# Design review: a nanobody against a TrmB-type transcriptional regulator

The target is a sugar-specific transcriptional regulator of the TrmB family from Planctomycetia, possibly a single domain of it. TrmB-type proteins typically bind DNA and switch genes in response to sugars. The binder is a nanobody, whose three variable loops (CDR1 to CDR3) do most of the touching. Nothing described here was ever made or assayed: structures and binding outcomes alike are computed.

Target sequence: MKKSSKNKRGSGSGRVRDGKQQGKDAMRDAKSGTAVSPATDSGNRWTFLTNHAHVLIVLHREPSIVLREVALKVGITERAVQRIIQDLEEEGFVKREKIGRRNHYEVLTDQPLRHAIEKHKSIGDLLNLVSE

Starting nanobody: QVQLVESGGGLVQSGDSLRLSCTASGRAIRYYWMGWYRQAPGKRRELVADISRRGGADYADSVKGRFTISRDNTKDTVYLQMNSLKPEDTAVYYCNALDLDEDRDYWGKGTQVTVSS

The two are predicted to dock like this:
Amino acid sequence: MKKSSKNKRGSGSGRVRDGKQQGKDAMRDAKSGTAVSPATDSGNRWTFLTNHAHVLIVLHREPSIVLREVALKVGITERAVQRIIQDLEEEGFVKREKIGRRNHYEVLTDQPLRHAIEKHKSIGDLLNLVSE
Amino acid sequence: QVQLVESGGGLVQSGDSLRLSCTASGRAIRYYWMGWYRQAPGKRRELVADISRRGGADYADSVKGRFTISRDNTKDTVYLQMNSLKPEDTAVYYCNALDLDEDRDYWGKGTQVTVSS
């Protein structure tokens, strides 16, 4: 329940996620003001690609990444990352396998993009476009 | 953008069943992950259950086997069937819609569920 107590609406709200004790909310004097945040998301109000696409790209590049790192790279909450990955699995774009203590993700590159404007291209085409 | 209204709360006895409904307006629920959260006095709001856009559901351990979340996208309504209620289920129950593209939650006003022993 952290987002309603934050005064600013940055992308990627810093929510505490489930199963654990909550942190204290609404403390303005001692805490977050001293942390150096990357400025990467300050102008990122909209992007050409969706959060689903960004998560997919990150999983393809780092198949054994932990969800907290995905959240940091995309600039969204871990809760949102978990939901996006489930969407991707249910729609047939990603498979997840647990190997040891970590998940391993496989992106199904033969799947077409979803929108009628772009469905003639595949996930593989998208990943090639944005490859490093 | 989406507005959520819960109904179906009330006072029941331990062991009873209750069904909560959450009706959406403004935007169709097919665009959202939907969920139920609850908040007991003096406690943080906690996830009870959520359900993906295609119907995949997950539950808090404390309610597994007793509670069932479902959605009817044609009625823009999400449900929480609560069976075998216990006094510790007493809380205000909130409907939630999550927009993954904006990473933004929308909340209802809540409905009180009270389970007496």

Residues are numbered sequentially along each chain. The problem this site poses is mixed charge. The target's helices present basic Arg79 and Arg83 near acidic Asp87, Glu90 and Glu91, with Arg114 on a nearby loop. Between them lies a small nonpolar area around Ile76, Ala80 and Ile84. A binder must therefore pair charges of both signs and also fill a greasy patch.

The starting nanobody set Asp50 against Arg83, Arg53 against Asp87, Arg54 against Glu91 and Asp105 against Arg79, while Leu100 covered the nonpolar area. Each design below is compared with the parent, meaning the best design so far.

## 1. D50G/D105I

Two acids were replaced. In the parent, Asp50 (CDR2) formed a salt bridge with the target's Arg83, and Asp105 (CDR3) formed one with Arg79. It seems that D50G/D105I, when placed in the parent, is strongly unfavorable to predicted binding. The model gave no trustworthy placement, so new contacts cannot be read. Neither glycine nor isoleucine can pair with arginine, a likely reason, though the swaps were not separated. The parent stayed.

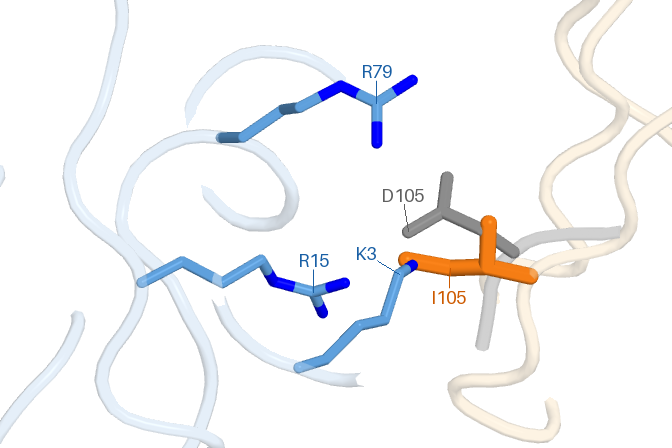
D105I laid onto the parent's pose, near target residues Lys3, Arg15 and Arg79; old side chain gray, new one orange, target residues blue. In every panel, a dashed line is a polar contact in that particular model; the text counts only contacts that most of the models share.

## 2. S52R/L100Y

Ser52 (CDR2) hydrogen-bonded to the target's Glu90. Leu100 (CDR3) packed against His52, Ala80, Arg83 and Ile84, and its backbone bonded to Asn51. Versus the parent, S52R/L100Y is predicted to bind far worse. Again no reliable pose emerged. Both new side chains are much larger than the old ones, so crowding is a plausible cause, but the pair cannot be untangled. The parent was kept.

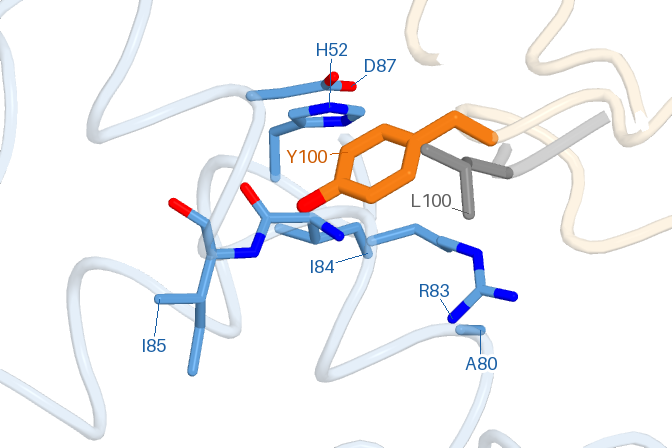
L100Y laid onto the parent's pose, with target residues His52, Ala80, Arg83 and Ile84 among those drawn.

## 3. D103G

Asp103 (CDR3) packed against the target's Ile76, and its side chain hydrogen-bonded to the backbone of Thr77. The D103G variant is likely, by prediction, to bind the target much less avidly than the parent. Its placement could not be trusted. Glycine has no side chain with which to make either contact, which probably explains the loss. The parent remained in place.

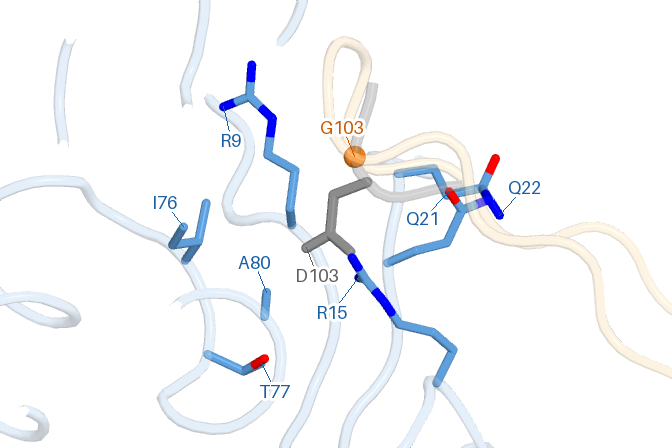
D103G, with target residues Ile76, Thr77 and Ala80 among those drawn.

## 4. W33F

Trp33 (CDR1) lay against the target's Arg83, Gln86 and Asp87 and hydrogen-bonded to Asp87. The swap exchanged one aromatic ring system for a smaller one. It seems that W33F, when placed in the parent, is unfavorable to predicted binding. Phe33 still packed on Arg83 and Gln86, but both contacts with Asp87 were gone. The pose shifted, and the binder's Arg54 no longer packed on Glu90. Phenylalanine cannot form the side-chain hydrogen bond that tryptophan can, which may account for the drop. The parent stayed.

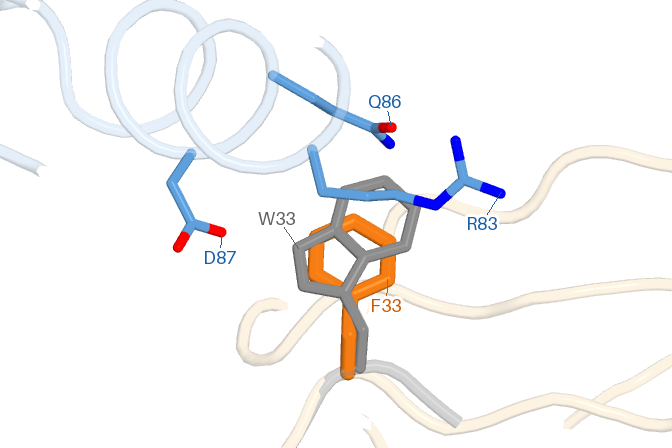
W33F beside target residues Arg83, Gln86 and Asp87.

## 5. E102H/R104K

Both positions are in CDR3, and neither did much in the parent: Glu102 only grazed the target's Asn51, and Arg104 had no steady contact. Versus the parent, E102H/R104K is predicted to bind worse. Neither new residue gained a steady contact, but the pose shifted around them. Asp50 picked up a salt bridge with Arg79, and Asp101 a hydrogen bond to His52. In exchange, Asp101 lost its backbone bond to Asn51, and Asp103 lost its contacts with Ile76 and Thr77. Those losses probably outweighed the gains. The parent was retained.

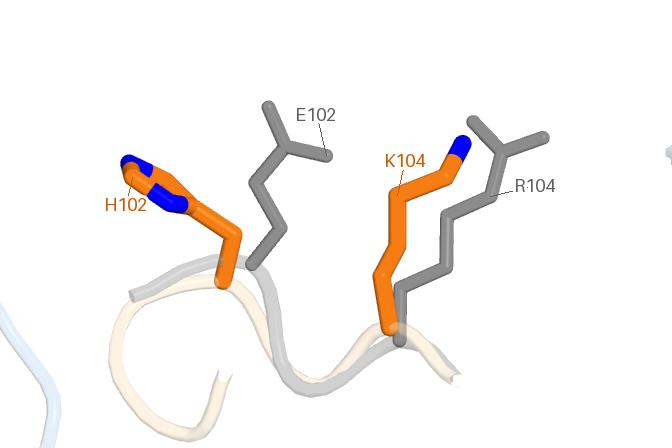
E102H and R104K, with the parent laid onto the new pose; no target residue is close enough to be drawn.

## 6. D101M

Asp101 (CDR3) touched the target through its backbone, which hydrogen-bonded to Asn51; its side chain made no listed contact. The D101M variant is likely, by prediction, to bind the target more avidly than the parent. The pose shifted slightly, the backbone bond survived, and Met101 now packed on Thr50. A plausible reading is that a long nonpolar side chain added contact where the acid had offered none. D101M was carried forward as the new parent.

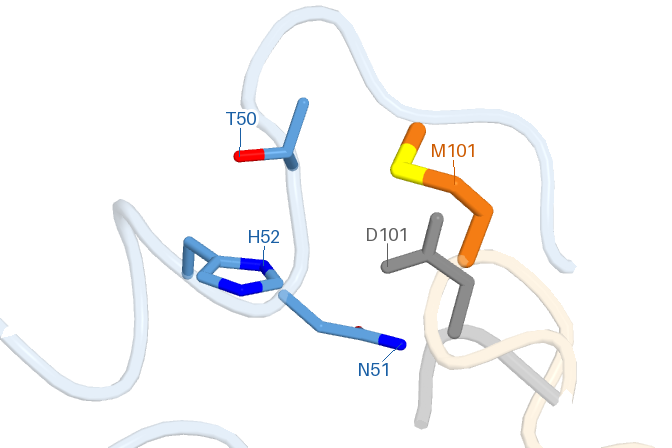
D101M beside target residues Thr50, Asn51 and His52.

## 7. D50Y/L100A

In the new parent, Asp50 still paired with the target's Arg83, and Leu100 still covered His52, Ala80, Arg83 and Ile84. It seems that D50Y/L100A, when placed in the parent, is strongly unfavorable to predicted binding. No dependable pose was found. Tyrosine carries no negative charge for Arg83, and alanine covers less nonpolar surface than leucine; either could be responsible. The D101M parent stayed.

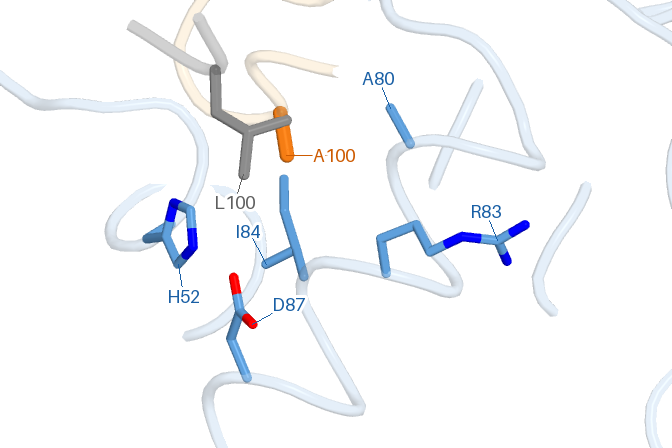
L100A, with target residues His52, Ala80, Arg83 and Ile84 among those drawn.

## 8. D105L

This swap tested position 105 alone. In this parent, Asp105 formed a salt bridge with the target's Arg79. Versus the parent, D105L is predicted to bind far worse. The model was not confident where the variant sits. Leucine cannot replace a salt bridge, so losing the pairing with Arg79 is the likely reason in this setting. The parent was unchanged.

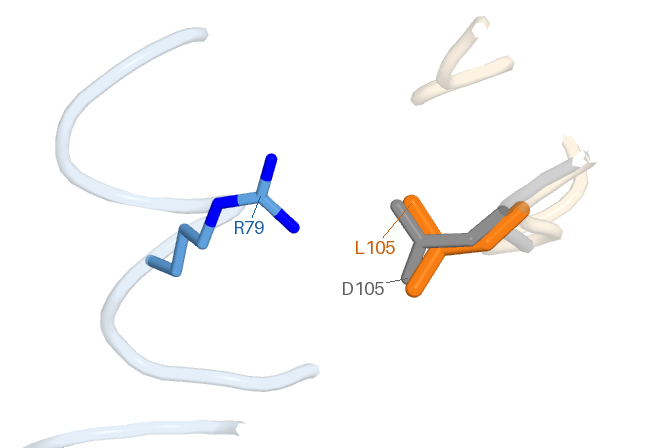
D105L laid onto the parent's pose, beside target residue Arg79.

## 9. R54E/D58G

Arg54 (CDR2) formed a salt bridge with the target's Glu91, packed on Glu90 and Glu91, and hydrogen-bonded to the backbone of Glu90. Asp58, also in CDR2, made only slight contact with Gln86. The R54E/D58G variant is likely, by prediction, to bind the target about as well as the parent. That is surprising, because Glu54 now sat near Glu91, a like charge. The nanobody settled into a different pose, and the listed contacts do not explain how the cost was offset. The pair was not carried forward.

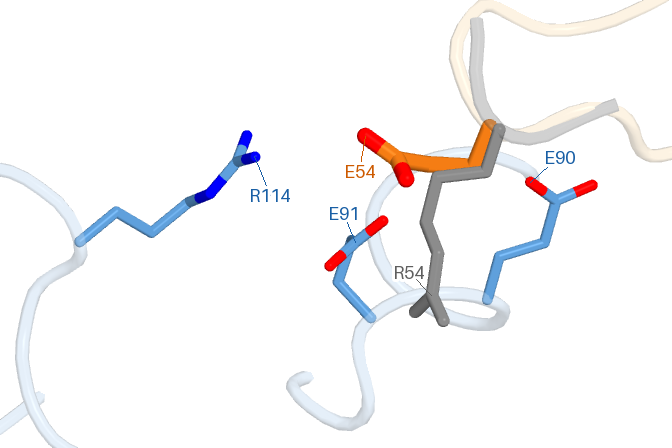
R54E, with the parent laid onto the new pose, near target residues Glu90, Glu91 and Arg114.

## 10. R54Y

Here Arg54, with the same contacts to Glu90 and Glu91, was changed alone. It seems that R54Y, when placed in the parent, is unfavorable to predicted binding. Tyr54 still packed on Glu91 and gained a hydrogen bond to Arg114, but the salt bridge was gone. That loss is not a sufficient explanation, since R54E/D58G lost it too without a predicted penalty. The parent stayed.

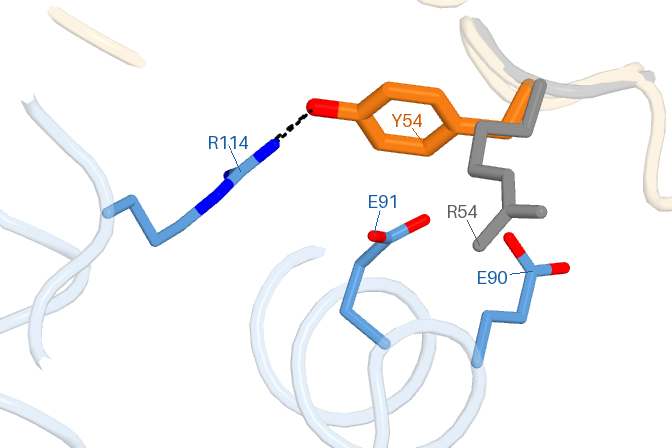
R54Y, with the parent laid onto the new pose, near target residues Glu90, Glu91 and Arg114.

## 11. D103F

In this parent, Asp103 packed on the target's Ile76 and Thr77 and hydrogen-bonded to Thr77, including its backbone. Versus the parent, D103F is predicted to bind far worse. No reliable pose resulted. Phenylalanine could suit Ile76, but its side chain cannot hydrogen-bond to Thr77. With D103G also predicted to fail, the polar group appears to matter. The parent was kept.

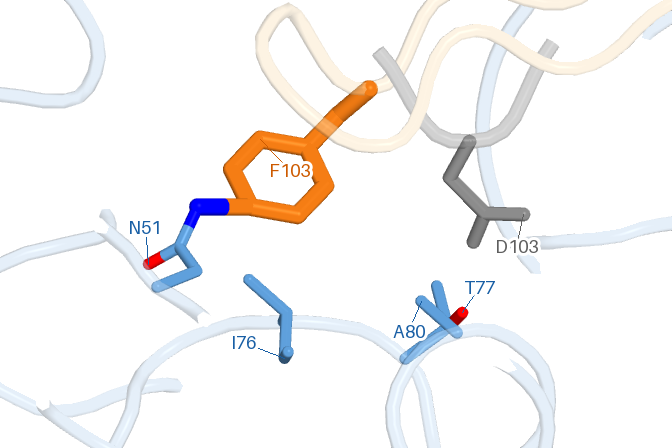
D103F near target residues Asn51, Ile76, Thr77 and Ala80.

## 12. G56T/L98D

Gly56 (CDR2) lay close to the target's Gln86 and Glu90 with little real contact, and Leu98 (CDR3) was similarly marginal beside Arg79 and Arg83. The G56T/L98D variant is likely, by prediction, to bind the target more avidly than the parent. In a different pose, Thr56 hydrogen-bonded to Glu90 and Asp98 formed a salt bridge with Arg83. Polar groups meeting charged partners offer a sensible explanation, but the two contributions were never separated. Both swaps joined D101M in the new parent.

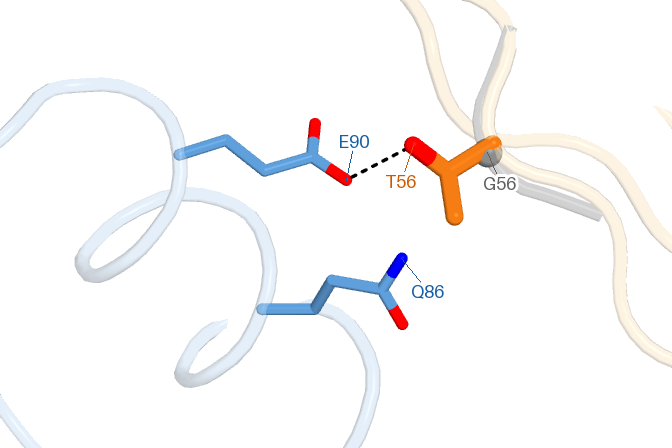
G56T, with the parent laid onto the new pose, beside target residues Gln86 and Glu90.

## 13. D98E

The newly placed Asp98 paired with the target's Arg83. This swap kept the charge and lengthened the side chain. It seems that D98E, when placed in the parent, is strongly unfavorable to predicted binding. Yet Glu98 kept the salt bridge with Arg83, and the pose only shifted. The contacts do not explain so large a drop; the extra length may matter. The parent stayed.

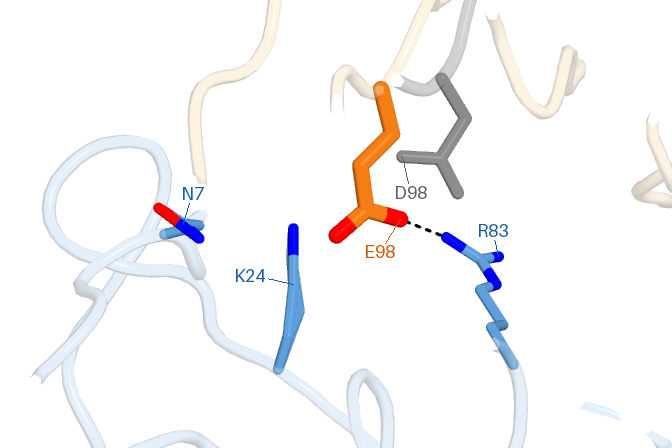
D98E near target residues Asn7, Lys24 and Arg83.

## 14. D50Y/D103E

Asp50 packed on the target's Arg83 and formed a salt bridge with it. In this parent's pose, Asp103 made only light contact with Asn51 and Ile76. Versus the parent, D50Y/D103E is predicted to bind far worse. No trustworthy pose was obtained. Losing the negative charge opposite Arg83 is one likely cause, but the contribution of the longer acid at 103 is unknown. The parent remained.

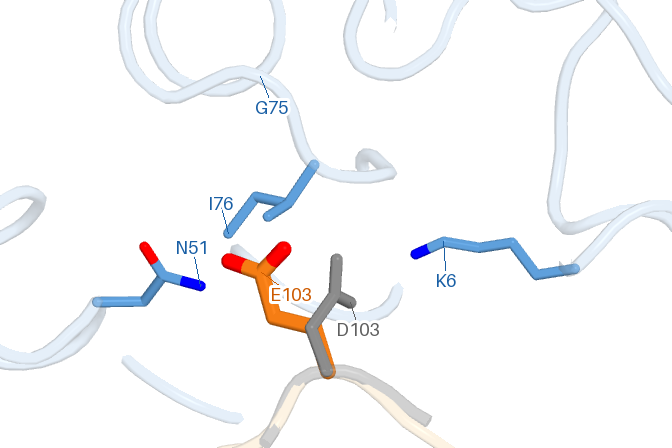
D103E laid onto the parent's pose, near target residues Lys6, Asn51, Gly75 and Ile76.

## 15. S52G

Ser52 hydrogen-bonded to the target's Glu90, and this swap removed its side chain. The S52G variant is likely, by prediction, to bind the target much less avidly than the parent. Gly52 had no steady contact. The pose shifted, and both Asp50 and Asp58 gained salt bridges with Arg79, evidently without compensating. Loss of the serine hydroxyl is the simplest explanation. The parent was retained.

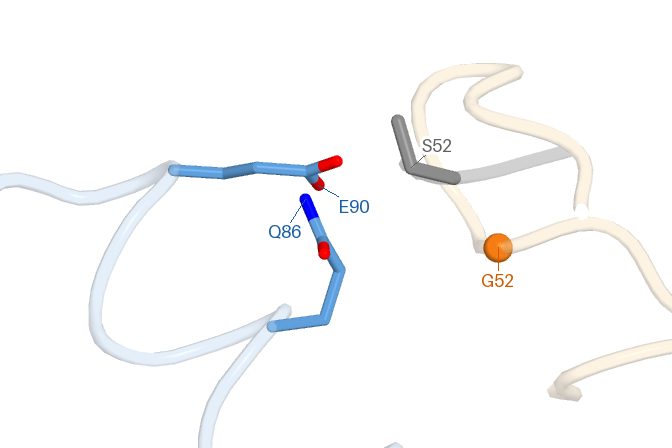
S52G beside target residues Gln86 and Glu90.

## 16. D50Y/R53S

Asp50 paired with the target's Arg83. Arg53 (CDR2) paired with Asp87, although it also sat near the like-charged Arg114. It seems that D50Y/R53S, when placed in the parent, is strongly unfavorable to predicted binding. The pose was again unreliable. Both swaps removed a charge that had an opposite partner, a probable cause, with the shares unresolved. The parent stayed.

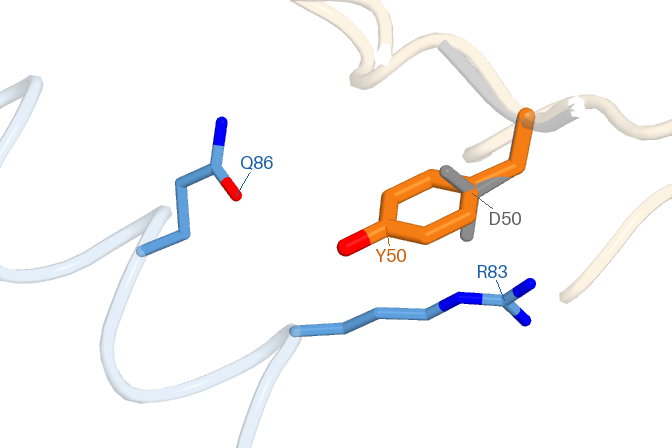
D50Y laid onto the parent's pose, beside target residues Arg83 and Gln86.

## 17. D105L

This swap had been tried before, but the surroundings had changed: in the current parent, Asp105 had no steady contact with the target. Versus the parent, D105L is now predicted to bind better. In a different pose, Leu105 packed on Asp29 and Arg79. With no salt bridge left to lose, the nonpolar side chain probably added contact at little cost. D105L was carried forward.

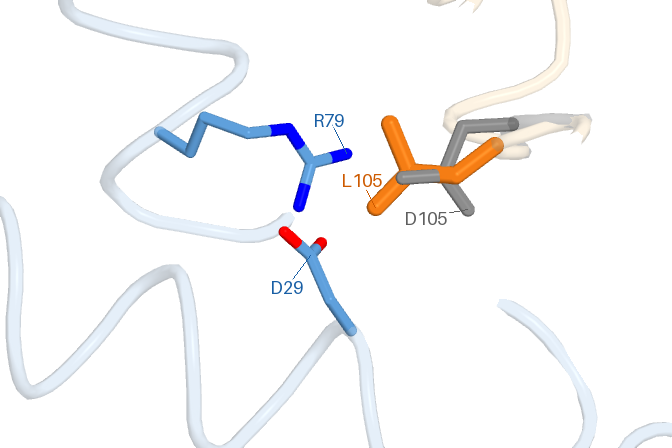
D105L, with the parent laid onto the new pose, beside target residues Asp29 and Arg79.

## The resulting design

The overall best design carries G56T, L98D, D101M and D105L, and is predicted to bind far better than the starting nanobody.

Final nanobody: QVQLVESGGGLVQSGDSLRLSCTASGRAIRYYWMGWYRQAPGKRRELVADISRRGTADYADSVKGRFTISRDNTKDTVYLQMNSLKPEDTAVYYCNADDLMEDRLYWGKGTQVTVSS

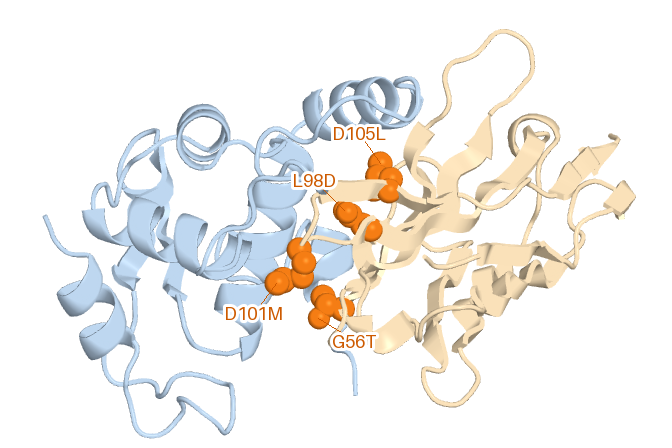
The whole final complex, target pale blue and binder pale orange, with the side chains that differ from the start shown as orange spheres.

## What this target wants from a binder

The predictions favor matching the target's charges closely. Facing Arg79 and Arg83, they favor aspartate at 50 and 98. Every design that replaced Asp50 fared much worse, though always alongside another swap, and even glutamate was a poor substitute at 98. Facing Asp87 and Glu90, they favor Trp33, Ser52 and Arg53, with Thr56 a probable helper. The evidence for Arg53 comes only from a paired swap.

Around the nonpolar area, leucine at 100 looks best: tyrosine and alanine both accompanied large predicted losses, again in pairs. Methionine at 101 adds packing on Thr50. Position 103 wants aspartate, since neither glycine nor phenylalanine replaced it. Position 54 is less clear, with tyrosine worse and glutamate, paired with D58G, about neutral.

Things to avoid are stripping an acid from in front of Arg83, enlarging or erasing Ser52, and assuming that a kept salt bridge guarantees a kept prediction. Position 105 adds a caution: leucine was predicted to hurt while Asp105 held Arg79, and to help once that contact had gone. A swap is worth revisiting when its surroundings change.